Reshaping a nanobody against a Bacillales flavoprotein

The target is a flavoprotein from Bacillales, possibly a single domain of it. The site combines a helix, several strands and nearby loops, with hydrophobic side chains lying among charged and polar ones.

Target sequence: MISKDYKAREISAGELVDFGYKESITGWEQGFNFAKEEGNKWDLNEVSIIPLREDEIMAILSATLVIDGKKLDNVSLFFQTFKKQEKNDWKLIRSYIETGVPKENINKIQFK

Starting nanobody: EVQLVESGGGLVQAGGSLRLSCVASGIILGRNIVAWYRQPPGNERDWVATIYGNSTVDADSVKGRFTVSRDNAKNTLYLQMNSLEPEDTATYYCWDYSNRIWGQGTLVTVSS

Backbone model:
């Protein structure tokens, strides 16, 4: 679930784009429509889960498209902040997104 | 009103080149998953290539011969087709996953 107060910042080819809830819904719709076609899927990988504070966590994910077994050669890294709601429901409240990351760089991520 | 309009098709000799354009109006293509498809005479539509952000992926049948690009200032998607073969004869369409719309198509005929 995405919060109505959701805010995102995306970096694409050195250009910064800020967007909110409405744009995020459109982005999820295109992702869903893409995945409905035979042979299409998202390659999503959890990189890390970081507790930020009592009711907020950050999930770091890599994502790319797969078409008939072929992956795009670059991935997007999503830094997704989720806030805990009542009944242990979680809503996405904030994202930072790095696009165009060479997929081999994901293997170089280090946590100390 | 949202539209995609393809152009640049025509008759070309085998080994030749063409550049197709897909001009969008009523939407902004730059953050969308957008694809080229083609429909050979008497056959179903086949996937050709997809662009998402700055990343592309091509079908094996066109690998190394076709290049997808985008000019965001002109809200236009391109398909550069080189080393054309008679099997490339088809009506070529662009598709936007966000708005789930097709263009009208542009016919490419490759003669031997």
């Amino acid at each position: 679930m995405i919060s109505k107060d959701y805010k995102a910042r995306e970096i694409s080819a050195g250009e910064l784009v800020d967007f909110g809830y409405k744009e995020s819904i459109t982005g999820w719709e295109q992702g869903f429509n893409f995945a409905k076609e035979e042979g299409n899927k998202w390659d999503l990988n959890e990189v890390s889960i970081i507790p930020l504070r009592e009711d907020e966590i950050m999930a770091i994910l890599s994502a790319t498209l797969v078409i008939d077994g072929k992956k795009l050669d670059n991935v997007s890294l999503f830094f997704q902040t989720f806030k805990k709601q009542e009944k242990n429901d979680w809503k996405l409240i904030r994202s930072y997104i790095e696009t165009g990351v060479p997929k081999e760089n994901i293997n170089k991520i280090q946590f100390k | 009103e949202v539209q995609l309009v393809e152009s640049g098709g025509g008759l070309v000799q085998a080994g030749g080149s063409l550049r197709l354009s897909c001009v969008a109006s009523g939407i902004i293509l730059g953050r969308n998953i957008v694809a080229w498809y083609r429909q050979p005479p008497g056959n179903e539509r086949d996937w050709v290539a997809t662009i998402y952000g700055n990343s592309t992926v091509d079908a094996d049948s066109v690998k190394g011969r076709f290049t997808v690009s985008r000019d965001n200032a002109k809200n236009t998607l391109y398909l550069q087709m080189n080393s054309l073969e008679p099997e490339d004869t088809a009506t070529y369409y662009c598709w936007d996953y966000s708005n789930r719309i097709w263009g009208q198509g542009t016919l490419v005929t490759v003669s031997s």

Numbering runs sequentially along each chain, not by an antibody scheme. All structures and binding outcomes here are computed from modelled interfaces rather than measured. Each variant is made from the best design so far, called the parent.

We begin with G53V and S98N. The binder's Gly53, in CDR2, has no steady contact, and its Ser98, in CDR3, only grazes the target's Thr26, Gln30 and Asn33. Does predicted binding go down? No, it goes up, and both replacements are kept. Val53 rests on the target's Gly100 and Asn98 on its Gln30, while the binder's Arg31 and Ile33 lose their hold on Gln30. The larger side chains may fill empty space, though neither can be credited alone.

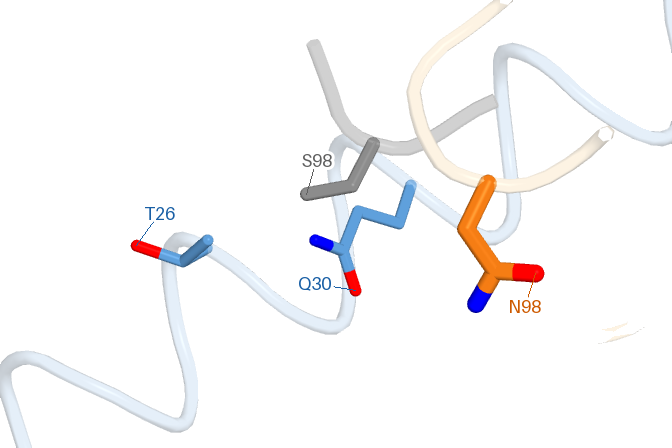
S98N beside the target's Thr26 and Gln30, with the old side chain gray, the new one orange and target residues blue, as in all close-ups. The close-ups each come from a single predicted structure, whose polar contacts are dashed; the text follows the consensus of the predictions, so the two can differ.

Now judge Y52I with N54R, both in CDR2. The binder's Tyr52 lies against the target's Trp42, Leu65 and Leu72, and its backbone hydrogen-bonds to Asn74. The binder's Asn54 hydrogen-bonds to the target's Asn74 and Gly100 backbone. Does modelled binding drop? Yes, steeply, and the parent stays. No reliable pose emerges; losing either the broad ring or the compact amide could be responsible.

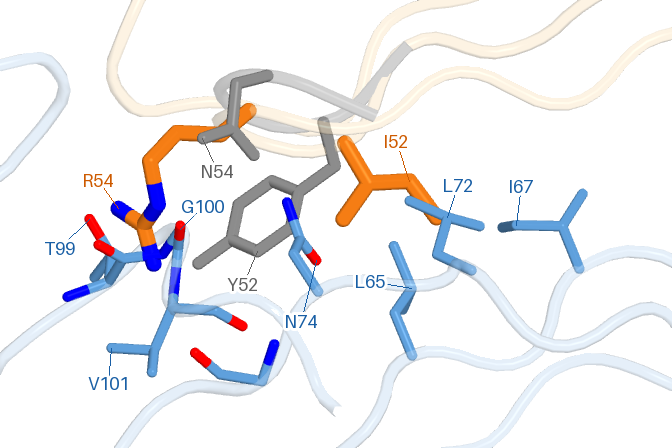
Y52I and N54R laid onto the parent's pose, near the target's Leu65, Leu72, Asn74 and Gly100.

The binder's Ile33, in CDR1, touches the target's Phe34 and Leu65, and its Val53 touches Gly100. Will the target be bound less tightly after I33M and V53A? Yes, far less tightly by prediction, with no convincing placement. Flexible methionine and small alanine may fit less snugly than the branched originals.

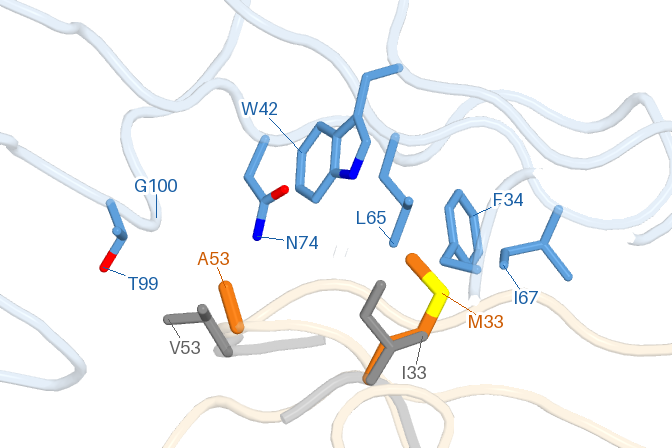
I33M and V53A laid onto the parent's pose, near the target's Phe34, Leu65 and Gly100.

Take N54F alone, at the binder residue bonded to the target's Asn74 and Gly100. Does this variant retain less predicted affinity than the parent? Yes, much less, and its pose is uncertain. A phenyl ring cannot make the amide's hydrogen bonds and is probably too bulky beside these target loops.

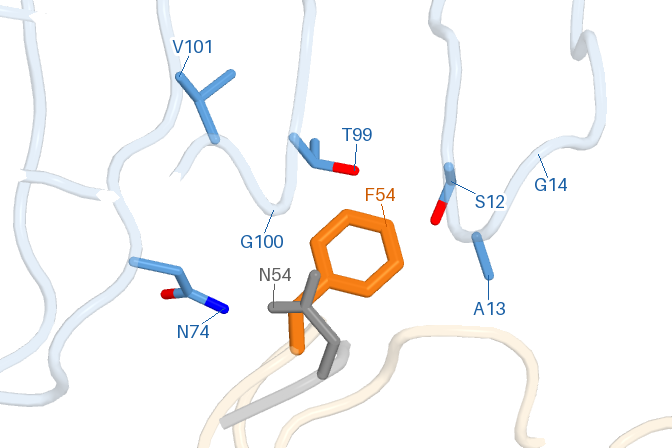
N54F laid onto the parent's pose, near the target's Asn74, Thr99 and Gly100.

In CDR1, the binder's Arg31 forms a salt bridge with the target's Glu10 and leans on Val17. What verdict would you give R31S? Unfavourable: computed binding goes down. Serine finds a hydrogen bond to the target's Ser12, but that apparently does not repay the lost charge pairing and packing along these strands.

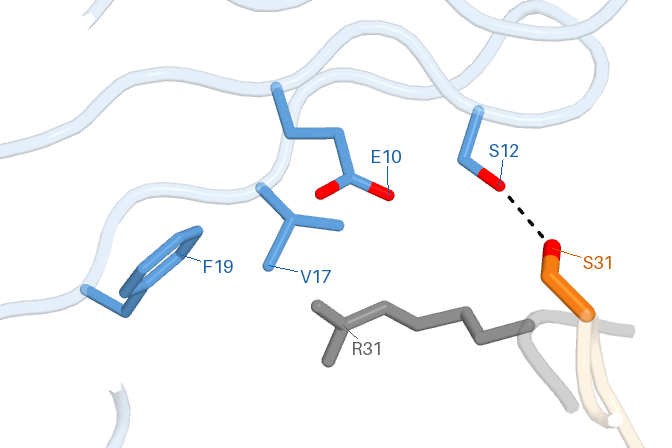
R31S with the target's Glu10, Ser12, Val17 and Phe19.

The binder's Ser55, in CDR2, nestles against the target's Leu72 and Asn74 and hydrogen-bonds to both the side chain and backbone of Asp73. What would you expect from S55W? Expect much weaker binding. The model cannot settle on a pose, plausibly because a large indole cannot sit where a small hydroxyl meets the loop.

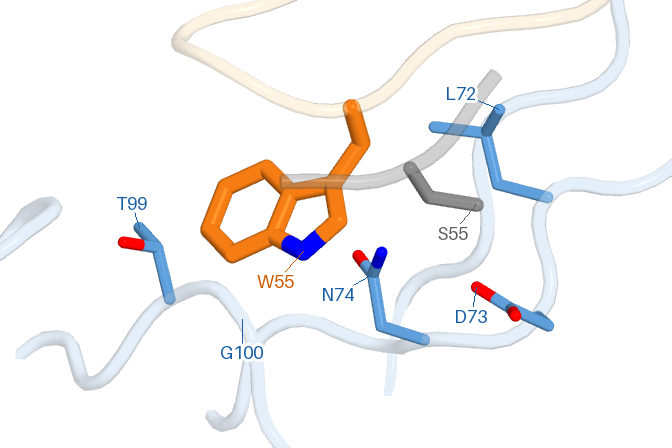
S55W with the target's Leu72, Asp73 and Asn74.

S55F changes the same serine, this time with R100H in CDR3, where the binder's Arg100 rests on the target's Asn33. Does predicted binding fall? Yes, a long way, leaving no trustworthy pose. Another ring at position 55 could suffice to explain this, so we learn little about histidine.

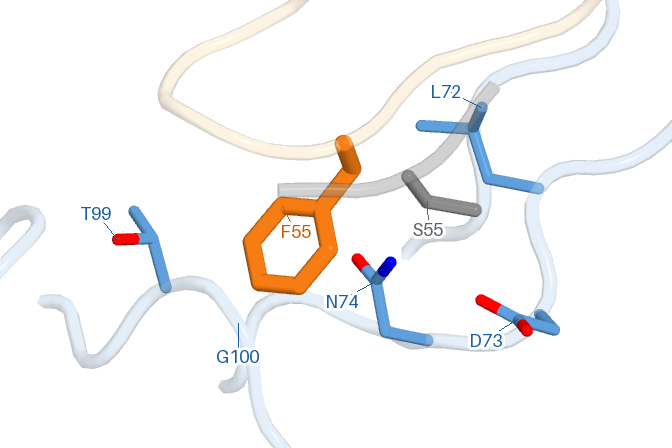
S55F with the target's Leu72, Asp73 and Asn74.

Consider Y52R by itself, replacing the binder's ring against the target's Trp42, Leu65 and Leu72. Does modelled binding drop? Yes, sharply, and the binder finds no dependable position. Arginine is long enough, but it likely brings an unpaired charge into a hydrophobic patch that suits an aromatic face.

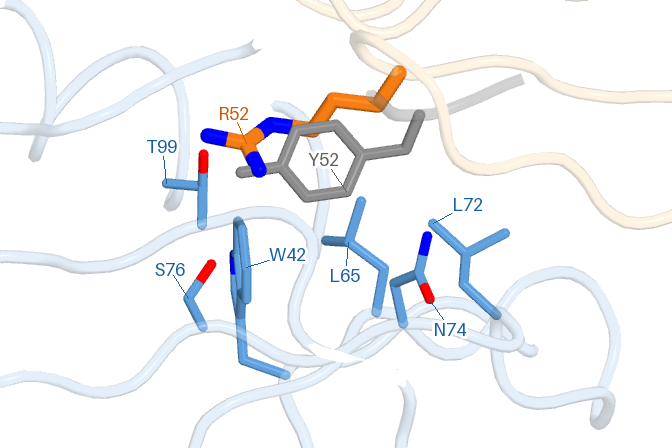
Y52R with the target's Trp42, Leu65 and Leu72.

I33S and V53P return to the binder's contacts with the target's Phe34 and Leu65, and with Gly100, respectively. Will the target be held less tightly? Yes, the prediction is far weaker and the pose unresolved. Serine gives up hydrophobic bulk and proline constrains the CDR2 backbone; either might do the damage.

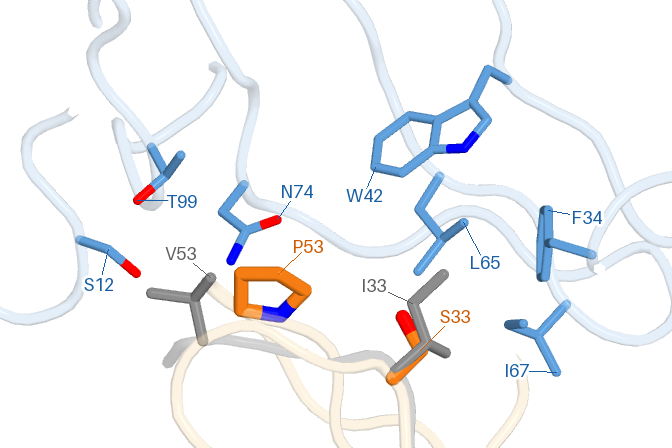
V53P and I33S laid onto the parent's pose, near the target's Phe34, Leu65 and Thr99.

V53Q changes only the binder's valine on the target's Gly100. Does it retain less predicted affinity? Yes, far less. Gln53 hydrogen-bonds to the target's Ser12 and Thr99, but the binder's Tyr52 and Asn54 lose their bonds to Asn74, and Asn54 its bond to Gly100. The longer side chain seems to win its contacts by displacing its neighbours.

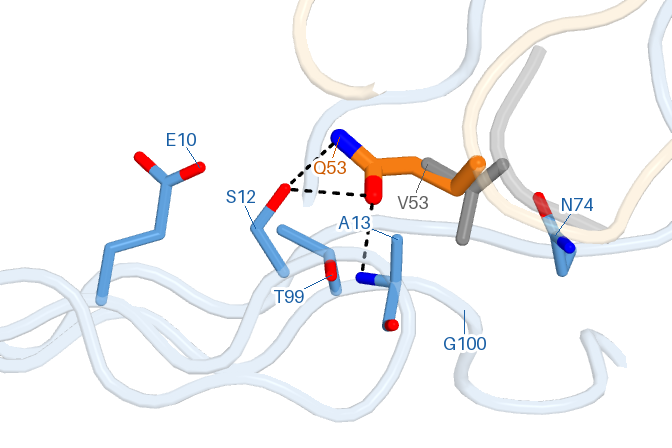
V53Q with the target's Ser12, Asn74, Thr99 and Gly100.

The binder's Thr50, in CDR2, touches the target's Ile67, while its Tyr97, in CDR3, touches Phe34 and Ile67. What is your verdict on T50Y with Y97D? Favourable: computed binding rises, and this becomes the parent. Tyr50 covers Ile67, Asp97 still touches Phe34, and the binder's framework Trp47 gains a hydrogen bond to the target's Asp68. Perhaps removing one ring makes room for the other, but neither replacement is tested separately.

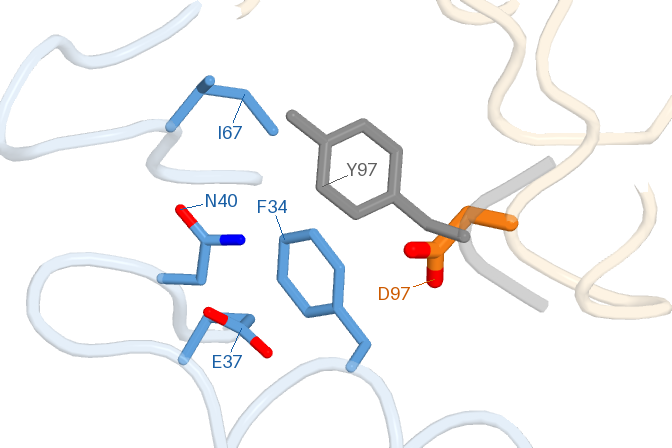
Y97D with the target's Phe34, Glu37, Asn40 and Ile67.

What would you expect from Y50M and N54W, replacing the binder's new ring on the target's Ile67 and its amide at Asn74 and Gly100? Expect far weaker binding, with no credible pose. Tryptophan echoes the earlier phenylalanine at position 54, so methionine's share is unknown.

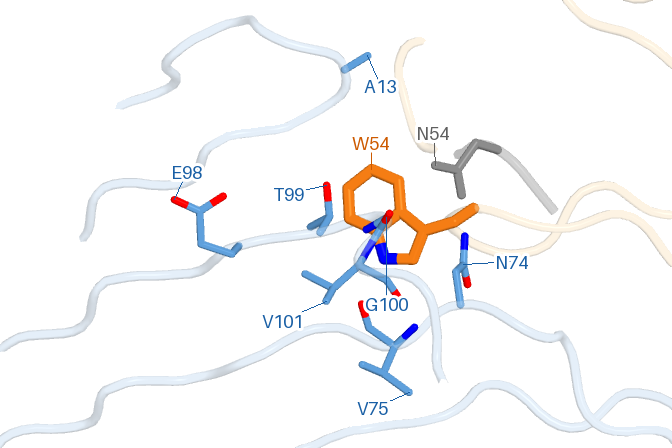
N54W laid onto the parent's pose, near the target's Asn74, Thr99 and Gly100.

Next come I33L and Y52M. The binder's Ile33 and Tyr52 both now press on the target's Trp42 and Leu65, with Ile33 also on Phe34. Does predicted binding go down? Yes, greatly, and no clear pose survives. Both newcomers are hydrophobic, which suggests that shape matters too at one or both positions.

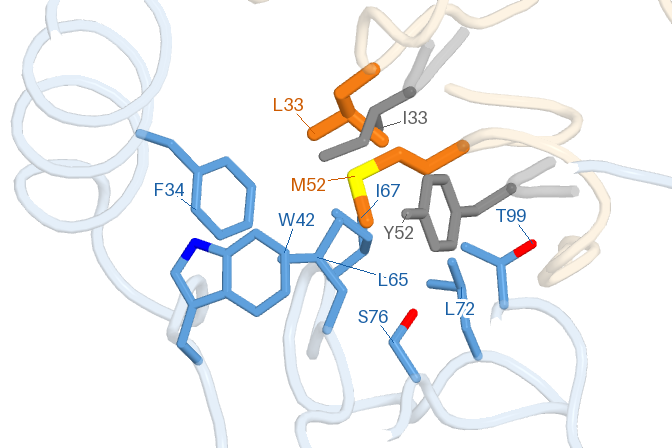
Y52M and I33L with the target's Phe34, Trp42 and Leu65.

Judge I28R with A59V. The binder's Ile28, in CDR1, has no lasting contact, and its Ala59, in CDR2, just brushes the target's Lys70. Does modelled binding drop? No, it climbs, and both are carried forward. Neither new residue touches the target steadily, and the binder's Tyr52 loses its backbone bond to the target's Asn74, so the contacts do not explain the gain.

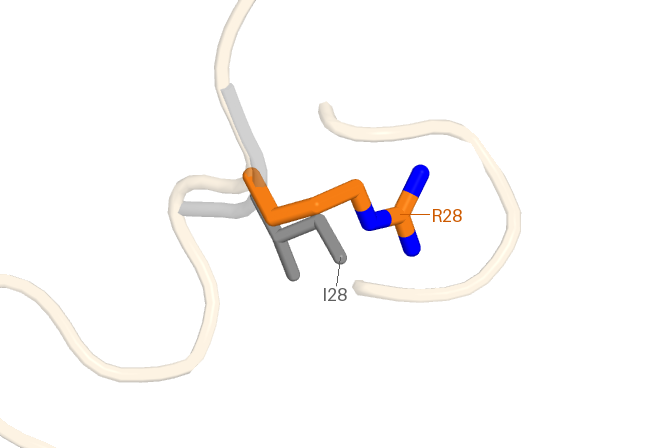
I28R, with no target residue close enough to be drawn.

The binder's Gly30, in CDR1, scarcely reaches the target's Ser12, and its Tyr50 sits on Ile67. Will G30T with Y50L loosen the hold? Yes, predicted binding is much weaker. Thr30 meets the target's Ser12, Ala13 and Glu15, hydrogen-bonding to the last, and Leu50 meets Phe34 and Ile67. However, the binder's Ile33 leaves the target's Trp42, Trp47 leaves Lys70, and Asn98 loses a hydrogen bond to Gln30. The local gains may come with a shift of the wider interface.

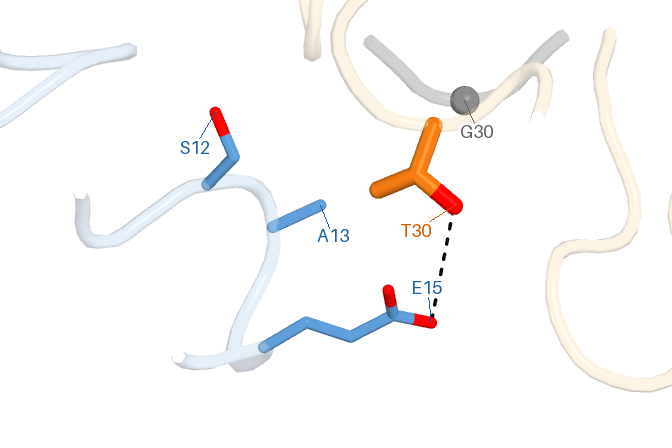
G30T with the target's Ser12, Ala13 and Glu15.

Try G30V alone, at that same binder glycine near the target's Ser12. Does it retain less predicted affinity? No, it holds more and becomes the parent. Val30 lies against the target's Ser12 and Glu15, and the binder's Tyr52 regains its backbone bond to Asn74. Valine probably fills a gap. Since threonine is similar in size, suspicion for the previous loss leans toward Y50L.

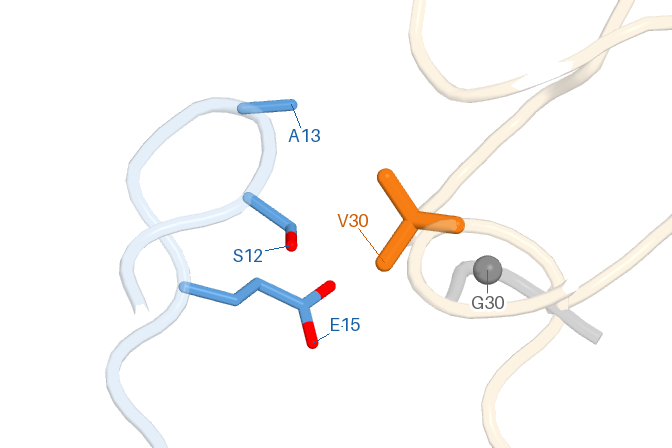
G30V with the target's Ser12, Ala13 and Glu15.

What verdict would you give Y50I, removing the binder's ring from the target's Ile67? Strongly unfavourable: computed binding falls far. Like leucine, Ile50 reaches the target's Phe34 and Ile67, but the binder's Trp47 loses its hydrogen bond to the target's Asp68 and its contact with Lys70, and Asn98 loses its backbone bond to Gln30. With Asp97 in place, tyrosine seems to support an arrangement that aliphatic side chains do not.

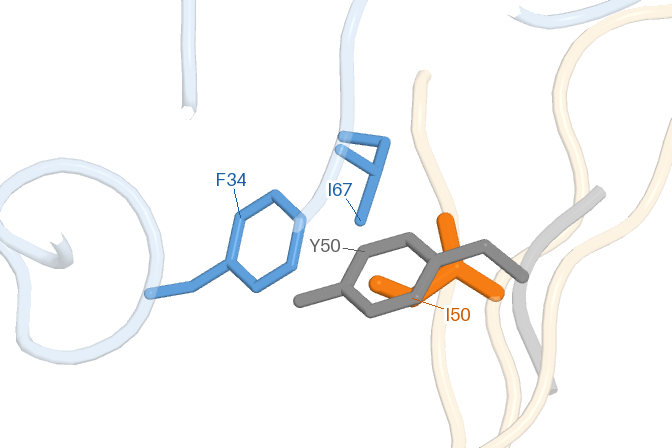
Y50I with the target's Phe34 and Ile67.

The best design is therefore the G30V variant, which also carries I28R, T50Y, G53V, A59V, Y97D and S98N. Its predicted binding is far better than the start's, and its modelled interface is confident. Here the binder's Arg28 forms a salt bridge with the target's Glu15, a contact not seen when it was introduced.

Final nanobody: EVQLVESGGGLVQAGGSLRLSCVASGIRLVRNIVAWYRQPPGNERDWVAYIYVNSTVDVDSVKGRFTVSRDNAKNTLYLQMNSLEPEDTATYYCWDDNNRIWGQGTLVTVSS

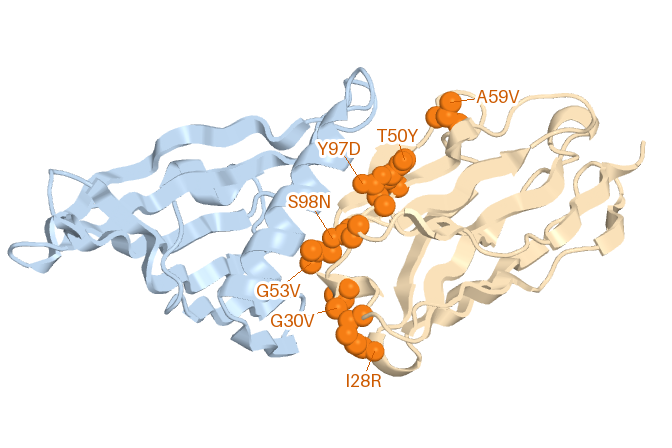
The final complex, with the target pale blue, the binder pale orange and side chains that differ from the start as orange spheres.

What does this target want? The predictions favor well-fitted hydrophobic cover for its Phe34, Trp42, Leu65 and Ile67: binder Ile33, an aromatic Tyr52, and Tyr50 alongside Asp97. At the target's Asp73, Asn74 and Gly100, they favor the small hydrogen-bonding binder residues Asn54 and Ser55, with compact Val53 beside them. On the strands they favor binder Arg31 opposite the target's Glu10, and binder Val30 against Ser12 and Glu15. The binder's Trp47, Asp60 and Asn98 also hold the target's Asp68, Lys70 and Gln30 respectively, though none is tested alone.

The predictions argue against rings at binder positions 54 and 55, a positive charge at 52, a long polar side chain at 53, shortening Arg31, and trading Tyr50 for an aliphatic residue. They favor new contacts that leave the surrounding ones largely intact.